Designing a minibinder against the tail assembly chaperone gp38

The starting design was a helical minibinder of 63 residues, set against gp38, a tail assembly chaperone from Gammaproteobacteria. All structures and binding outcomes described here were computed, and none was measured.

Target sequence: MMIYFSATIGGFIPGEWRVDGTYTDETWPTDAVLLTDIESVEFWKRTAPSGKMLGSVKYRPVWVDLPTPTAVEVASQKAGFVAQAKLKKSKLISDARDEIEILKDRIELGQDKADELKLWKSYRIALDDIDVSAAPDIMWPQLPE

Starting binder sequence: MSFYEKILEKLEYFKEYFPKEAKEFLEFLKKKGYKSEKELEEKVREFLKNRPYFRRLYEKFIR

Predicted starting complex, target first:
């Protein structure tokens, strides 16, 4: 199988896509190069080695180091982690509330669910106590079962 | 199958061919979220507008 690499795209295009209508001569990347057999083994459908990402040198694929985040990027990543933790906390509390209401209904109808209700209430309290500003270093309580 | 589920199903193919743009696509979809499949379709259309190589990849796998 003929596989091309484009440094402009940072990706791979099968040669058949030039003739099957996916791309045309006008839309084919001008910097596309045919991979050698060795390059195909190393790069095509391969997960990047730890700490590396796909890059290019002289239009050919190479593994390059992941970029080091700037202080602005670190702060933005932290804000993203906090936002994700807020959403997770809110969803888990909502799920716990729903389970607690179902358990209360079962108890009202005579089912023996008092221990389960206590576990879910404790879980909800543990969730409520989570400080999302500590993201991503949060110890999420284990789901009761 | 929902539009979102179609995208998720094909995301591994997007990553295999265009790992850089597939990562950017996922990050763009996560940014600000969306409330409906119609809003998601509009976000996808916005992303594809200025990315002709990725648009052709997308169209090959998403119709």
């Amino acid at each position: 199988m003929m596989i091309y690499f484009s440094a402009t795209i940072g990706g791979f295009i099968p040669g058949e896509w030039r003739v099957d209508g996916t791309y045309t001569d006008e839309t084919w990347p001008t910097d596309a190069v045919l991979l050698t057999d060795i390059e195909s083994v190393e790069f095509w459908k391969r997960t990047a080695p730890s700490g590396k990402m796909l890059g290019s040198v002289k239009y050919r694929p190479v593994w390059v180091d992941l970029p080091t985040p700037t202080a602005v990027e670190v702060a933005s990543q932290k804000a993203g982690f906090v936002a994700q933790a807020k959403l997770k906390k809110s969803k888990l509390i909502s799920d716990a509330r729903d389970e607690i209401e179902i358990l209360k209904d079962r108890i009202e109808l005579g089912q023996d669910k008092a221990d389960e209700l206590k576990l879910w209430k404790s879980y909800r309290i543990a969730l409520d106590d989570i400080d999302v500003s500590a993201a991503p270093d949060i110890m999420w309580p284990q789901l009761p079962e | 199958m929902s539009f979102y589920e179609k995208i998720l199903e094909k995301l591994e193919y997007f990553k295999e061919y265009f790992p850089k743009e597939a990562k950017e696509f996922l990050e763009f979809l996560k940014k600000k979220g969306y409330k409906s499949e119609k809003e998601l379709e509009e976000k996808v259309r916005e992303f594809l507008k200025n990315r002709p190589y990725f648009r052709r990849l997308y169209e090959k796998f998403i119709r």

Binder Y17, in helix 1, formed a backbone-to-backbone hydrogen bond with target F12 and rested against target P14, W17 and W44. Binder F18, in the following loop, met target I9 and I13. From helix 4, binder Y53 lay against target I9 and P29 and made a backbone hydrogen bond to target Y23, while binder R56 touched target Y23 and T27. Binder L57, K60 and F61 gathered around target W17, with K60 also forming a salt bridge to target D20 and a hydrogen bond to target T22. Every mutation below was in the binder.

The first variant carried Y53F and L57A, and the predicted result was a loss of binding relative to the start. No reliable bound structure emerged. The mutations removed a hydroxyl near target I9 and P29 and shortened the side chain against target W17, but their separate effects could not be told apart.

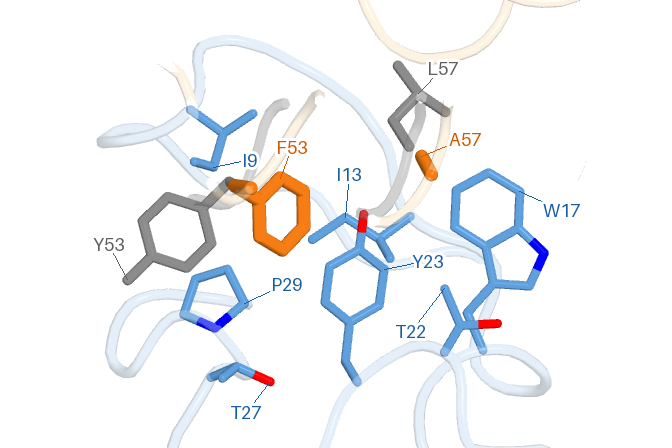
Y53F and L57A near target I9, W17, Y23 and P29, with old side chains in gray, new ones in orange and target residues in blue. Each close-up shows one of several predicted models, with close polar atoms joined by dashes; the text counts only contacts that most of the models share.

With F18Y, P19D and K60F, the predicted interaction lost much of its strength against the starting design, and its geometry became uncertain. Tyrosine added a polar group near target I9 and I13, and aspartate put a charge where proline had grazed target G10, G11 and L54. Phenylalanine could not reproduce the lysine's salt bridge. Any of these could have been costly.

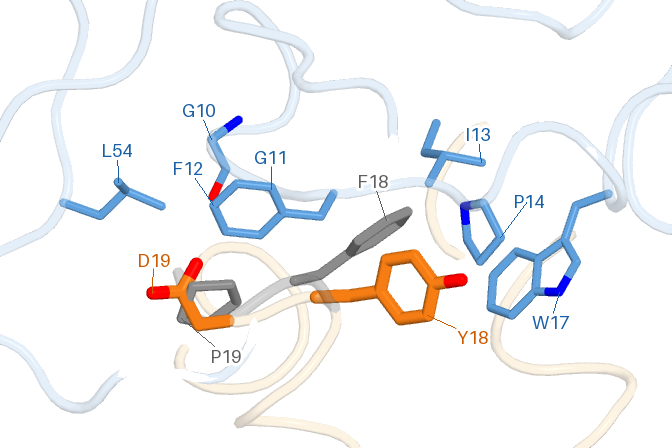
F18Y and P19D laid onto the earlier pose, near target G10, G11, I13 and L54.

For R56I with K60E, predicted affinity was greatly diminished, and the binder could not be placed with confidence. Glutamate probably turned the attraction to target D20 into repulsion, while isoleucine lacked the reach of the arginine that had lain along target Y23 and T27.

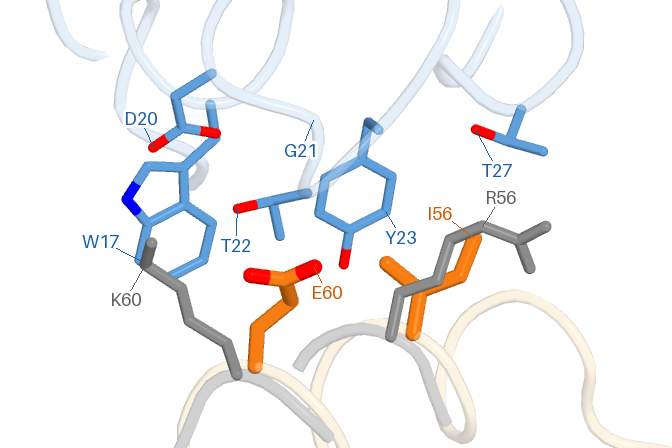
K60E and R56I laid onto the earlier pose, near target D20, T22, Y23 and T27.

Following Y53H, R56K and K60T, the modelled complex was far less stable and had no dependable arrangement. Histidine offered a smaller, more polar ring to target I9 and P29. Lysine preserved the charge at binder position 56, but the short, neutral threonine gave up the pairing with target D20.

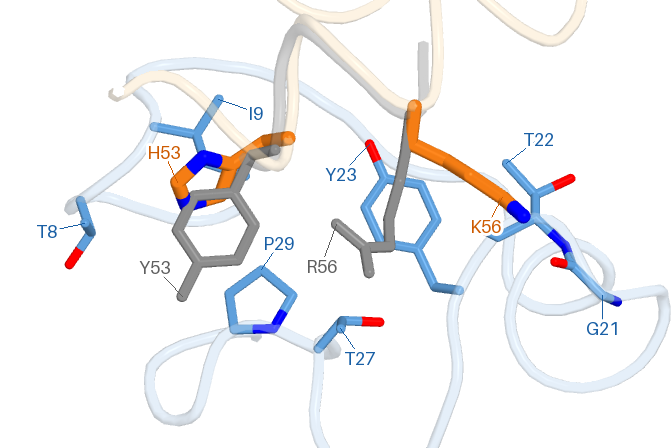
Y53H and R56K laid onto the earlier pose, near target I9, Y23, T27 and P29.

When the binder took on K43L, Y53F and L57A, the predicted result was an improvement in binding. Binder F53 retained the tyrosine's contacts and also packed against target I13 and Y23, a nonpolar setting suited to phenylalanine, and A57 still touched target W17. Binder P19, K20 and F54 gained contacts with target L54, G10 and I9, respectively. Binder F18 left target I13, R56 left target T27, and K60 lost its hydrogen bond to target T22.

Only K43L separated this variant from the first, so it made the difference in this background. Yet binder position 43, in helix 3, made no steady contact with the target as either residue, and the leucine may have acted through the binder's own fold. All three mutations were carried forward as the best design so far.

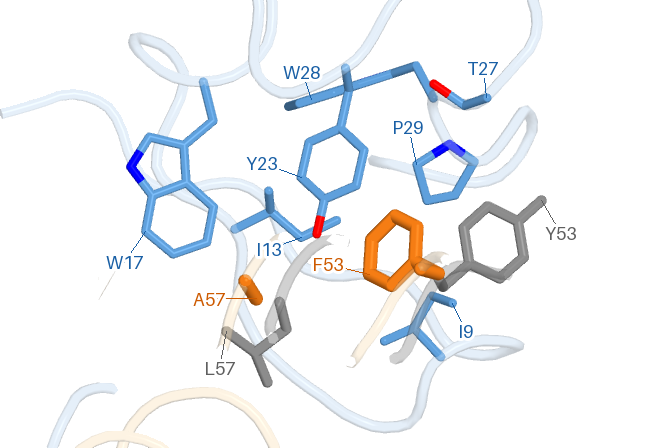
Y53F and L57A near target I9, I13, W17, Y23 and P29.

With Y17W, F53W and F54I, the predicted interaction was much weaker than that of the best design so far, and no convincing placement was found. The tryptophans may have crowded the sites beside target P14 and W44 and beside target I13 and P29. Isoleucine also removed a ring from against target I9.

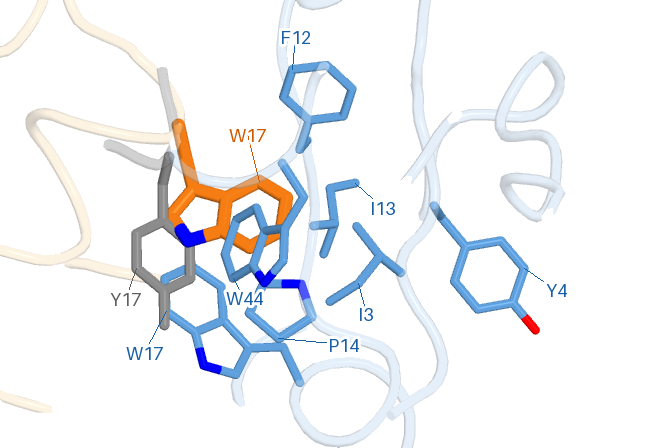
Y17W near target F12, P14, W17 and W44.

For K20L, F53L and F54V, predicted affinity fell sharply, leaving the binding mode unresolved. Leucine replaced the lysine beside target G10, and both rings over target I9 became smaller aliphatic groups. Hydrophobic character alone may not have made up for their broad, flat surfaces.

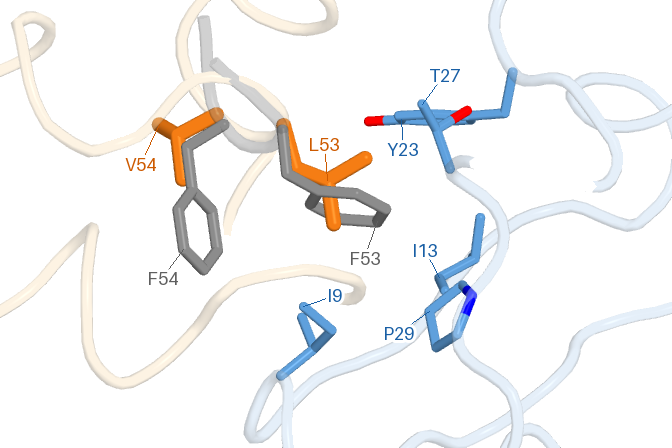
F53L and F54V laid onto the earlier pose, near target I9, I13, Y23 and P29.

Following K20R, F53I and R56L, the complex was computed to be far less stable. Binder R20 moved from target G10 to I9, hydrogen bonding to the backbone of target T8 and I9, and L56 exchanged target T22 for T27. Binder I53 kept most of the ring's contacts but lost target I13, while P19 and F54 parted from target L54 and I9. Binder F18 and K60 recovered their original contacts. The added hydrogen bonds apparently did not compensate for the altered packing.

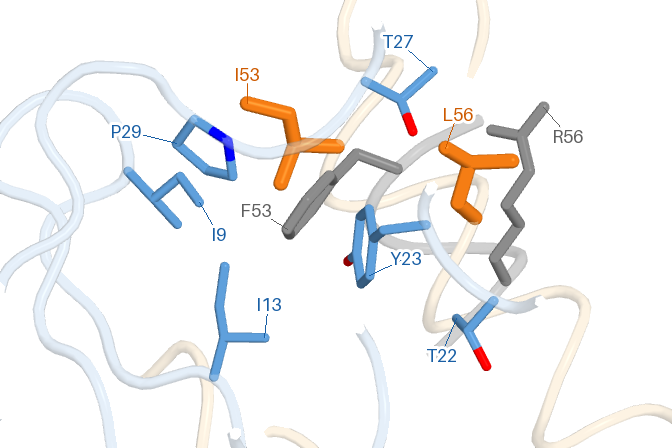
F53I and R56L near target I9, I13, T22, Y23 and P29.

When the binder took on Y17F and F61R, the predicted result was a loss of binding. Binder F17 preserved the tyrosine's contacts and added packing on target F12. Binder R61 stayed against target W17, adding a salt bridge to target D20 and a hydrogen bond to target T22, and binder Y13, F14 and E16 reached the target's tryptophans. However, binder P19, K20 and F53 lost target L54, G10 and I13, respectively, suggesting that one side of the site had gained at the other's expense.

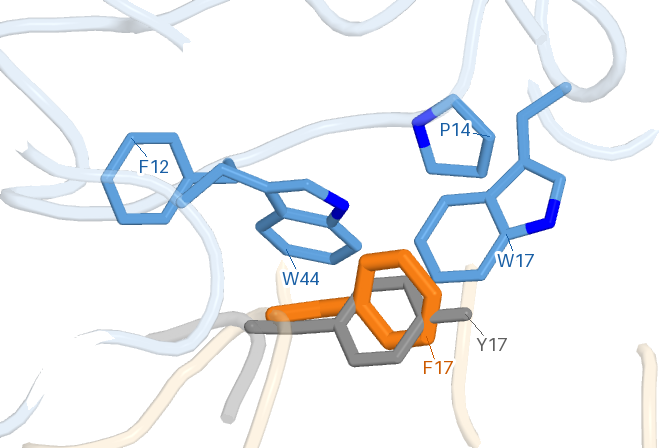
Y17F near target F12, P14, W17 and W44.

With R56K and K60M, the predicted interaction weakened greatly, and the binder's position was in doubt. Methionine resembled lysine in length and could in principle cover target W17, but had no charge for target D20. That loss was a plausible cause, although the arginine against target T22 and Y23 had changed too.

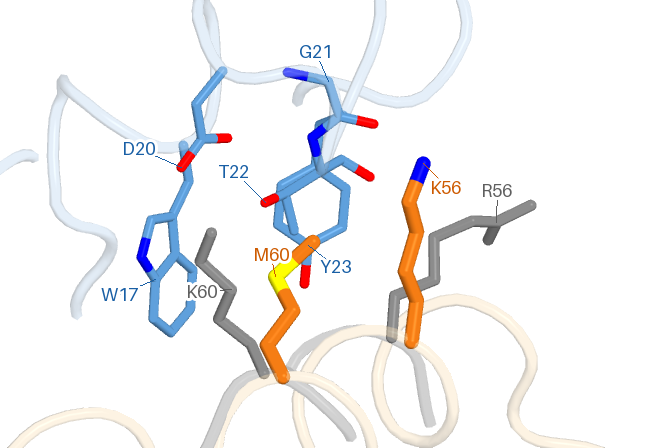
K60M and R56K laid onto the earlier pose, near target W17, D20, T22 and Y23.

For F18L with K20Y, predicted affinity was much reduced, and no trustworthy complex was obtained. Leucine offered target I9 less surface than phenylalanine had, and a bulky tyrosine may have fitted poorly where lysine had lain close to target G10.

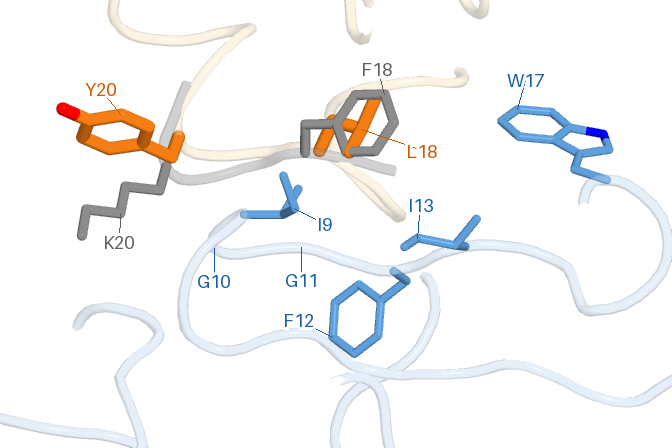
K20Y and F18L laid onto the earlier pose, near target I9, G10 and G11.

Following Y13M and F25L, the modelled complex was more stable. Neither position, in binder helices 1 and 2, touched the target steadily before or after, but binder K20 gained a backbone-to-backbone hydrogen bond with target G10. A small repacking of the helices may have aligned the two backbones, though neither mutation could be credited alone. This variant became the best design so far.

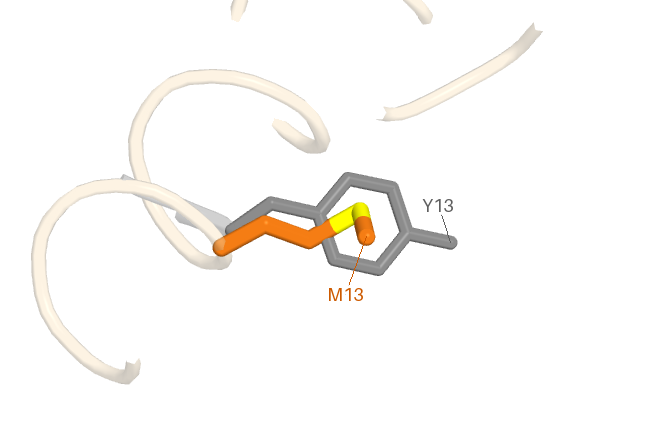
Y13M, with no target residue close enough to be drawn.

When the binder took on K20T and F61R, the predicted result was weaker binding than the best design so far. Binder T20 lost both the packing and the hydrogen bond at target G10, and only brushed target M53. Binder R61 again engaged target W17, D20 and T22, while F14 and F18 reached target W17 and R56 reached target T27. Binder P19, F53 and F54 lost target F12, I13 and I9, respectively. As before, the new salt bridge came with a poorer hold around the target's strands.

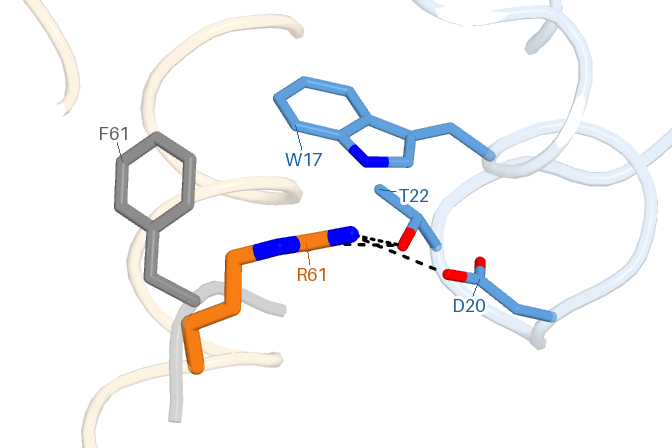
F61R near target W17, D20 and T22, with the old binder laid onto the new pose.

With E16F, Y17R and P19M, the predicted interaction lost a great deal of strength and had no well-defined geometry. Binder E16 had lain against target K45, a natural neighbor for an acid, and P19 against target F12 and L54. Besides disturbing both, the variant put a flexible, charged arginine where a ring had met target P14, W17 and W44.

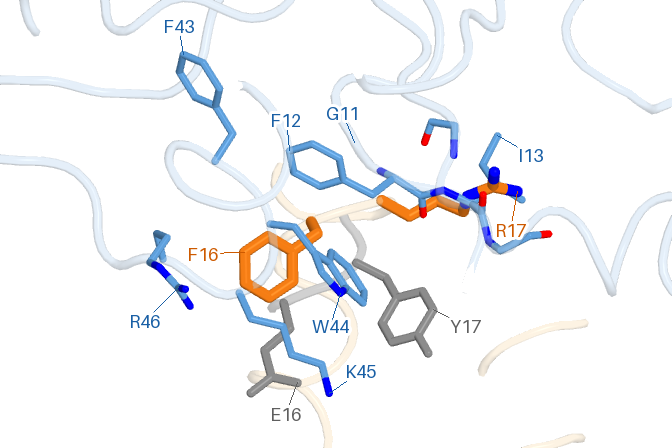
Y17R and E16F laid onto the earlier pose, near target F12, P14, W44 and K45.

For E16R, Y17L and F53L, predicted affinity dropped steeply, and the binder could not be located reliably. Arginine brought a like charge toward target K45, and the leucines probably filled the two aromatic positions less well than the rings had.

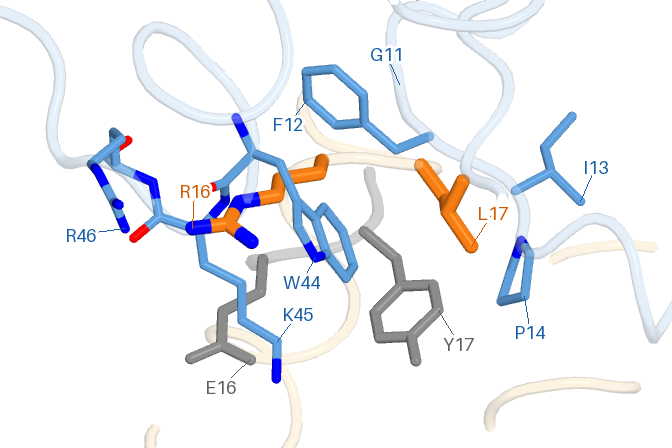
Y17L and E16R laid onto the earlier pose, near target F12, P14, W44 and K45.

Following Y17E, P19R and K60S, the complex was predicted to be far less stable, with no credible bound arrangement. Charges replaced side chains that had rested on largely nonpolar surfaces around target W44 and F12, and serine could form no salt bridge with target D20.

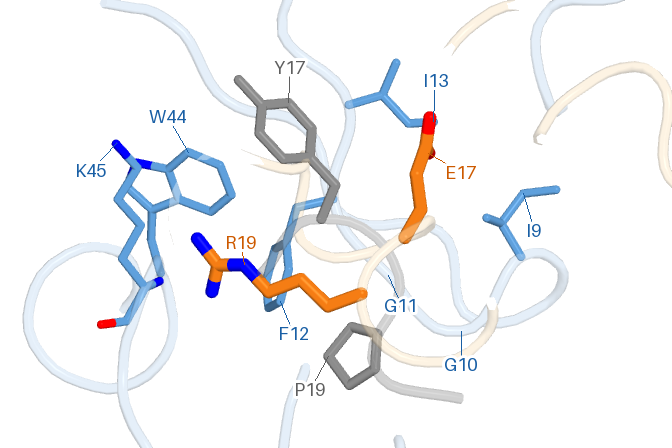
Y17E and P19R laid onto the earlier pose, near target G11, F12, I13 and W44.

When the binder took on Y17W, K20N and R56Y, the predicted result was a large loss of binding, and the docking was again uncertain. Tryptophan may have been too large for the site at target P14 and W44, although the side chains beside target G10 and Y23 had also changed.

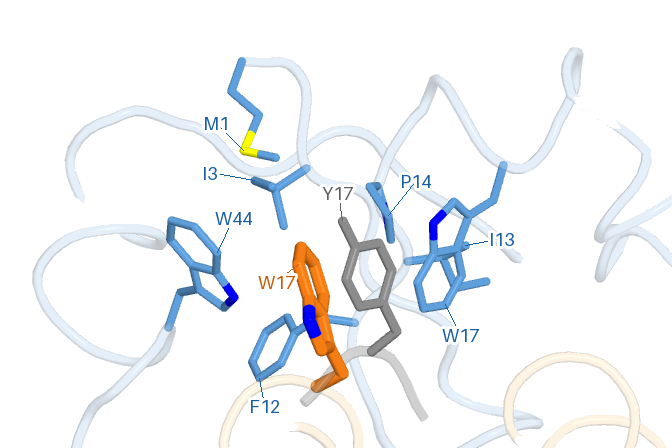
Y17W near target F12, P14, W17 and W44.

The best design overall carried Y13M, F25L, K43L, Y53F and L57A. It was predicted to bind far better than the start, with a confidently modelled interface.

Final binder sequence: MSFYEKILEKLEMFKEYFPKEAKELLEFLKKKGYKSEKELEELVREFLKNRPFFRRAYEKFIR

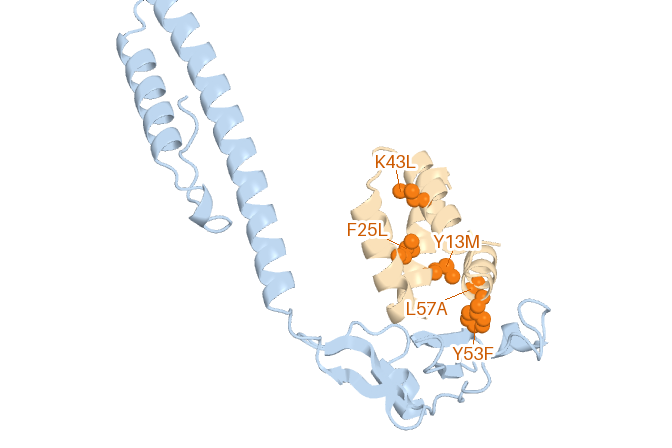
The final complex, with the target in pale blue, the binder in pale orange and the side chains that differ from the start as orange spheres.

The predictions favored a binder that covered the target's nonpolar surface with single aromatic rings: tyrosine at binder position 17 against target P14, W17 and W44, phenylalanine at 53 against target I9, I13, Y23 and P29, and phenylalanines at 18, 54 and 61 against target I9 or W17. Backbone hydrogen bonds from binder positions 17, 20 and 53 to target F12, G10 and Y23 accompanied this packing. The preferred design also had binder P19 on target F12 and L54, E16 beside target K45, R56 along target T22 and Y23, and K60 paired with target D20. Alanine could suffice at 57, and positions away from the interface were worth varying.

The predictions disfavored variants that removed the charge at binder position 60, put tryptophan or a nonaromatic residue at 17 or 53, replaced P19, K20 or R56, or gained a salt bridge at 61 while losing contact around target G10 and I13. Because mutations were always made in groups, these preferences were inferences from recurring patterns.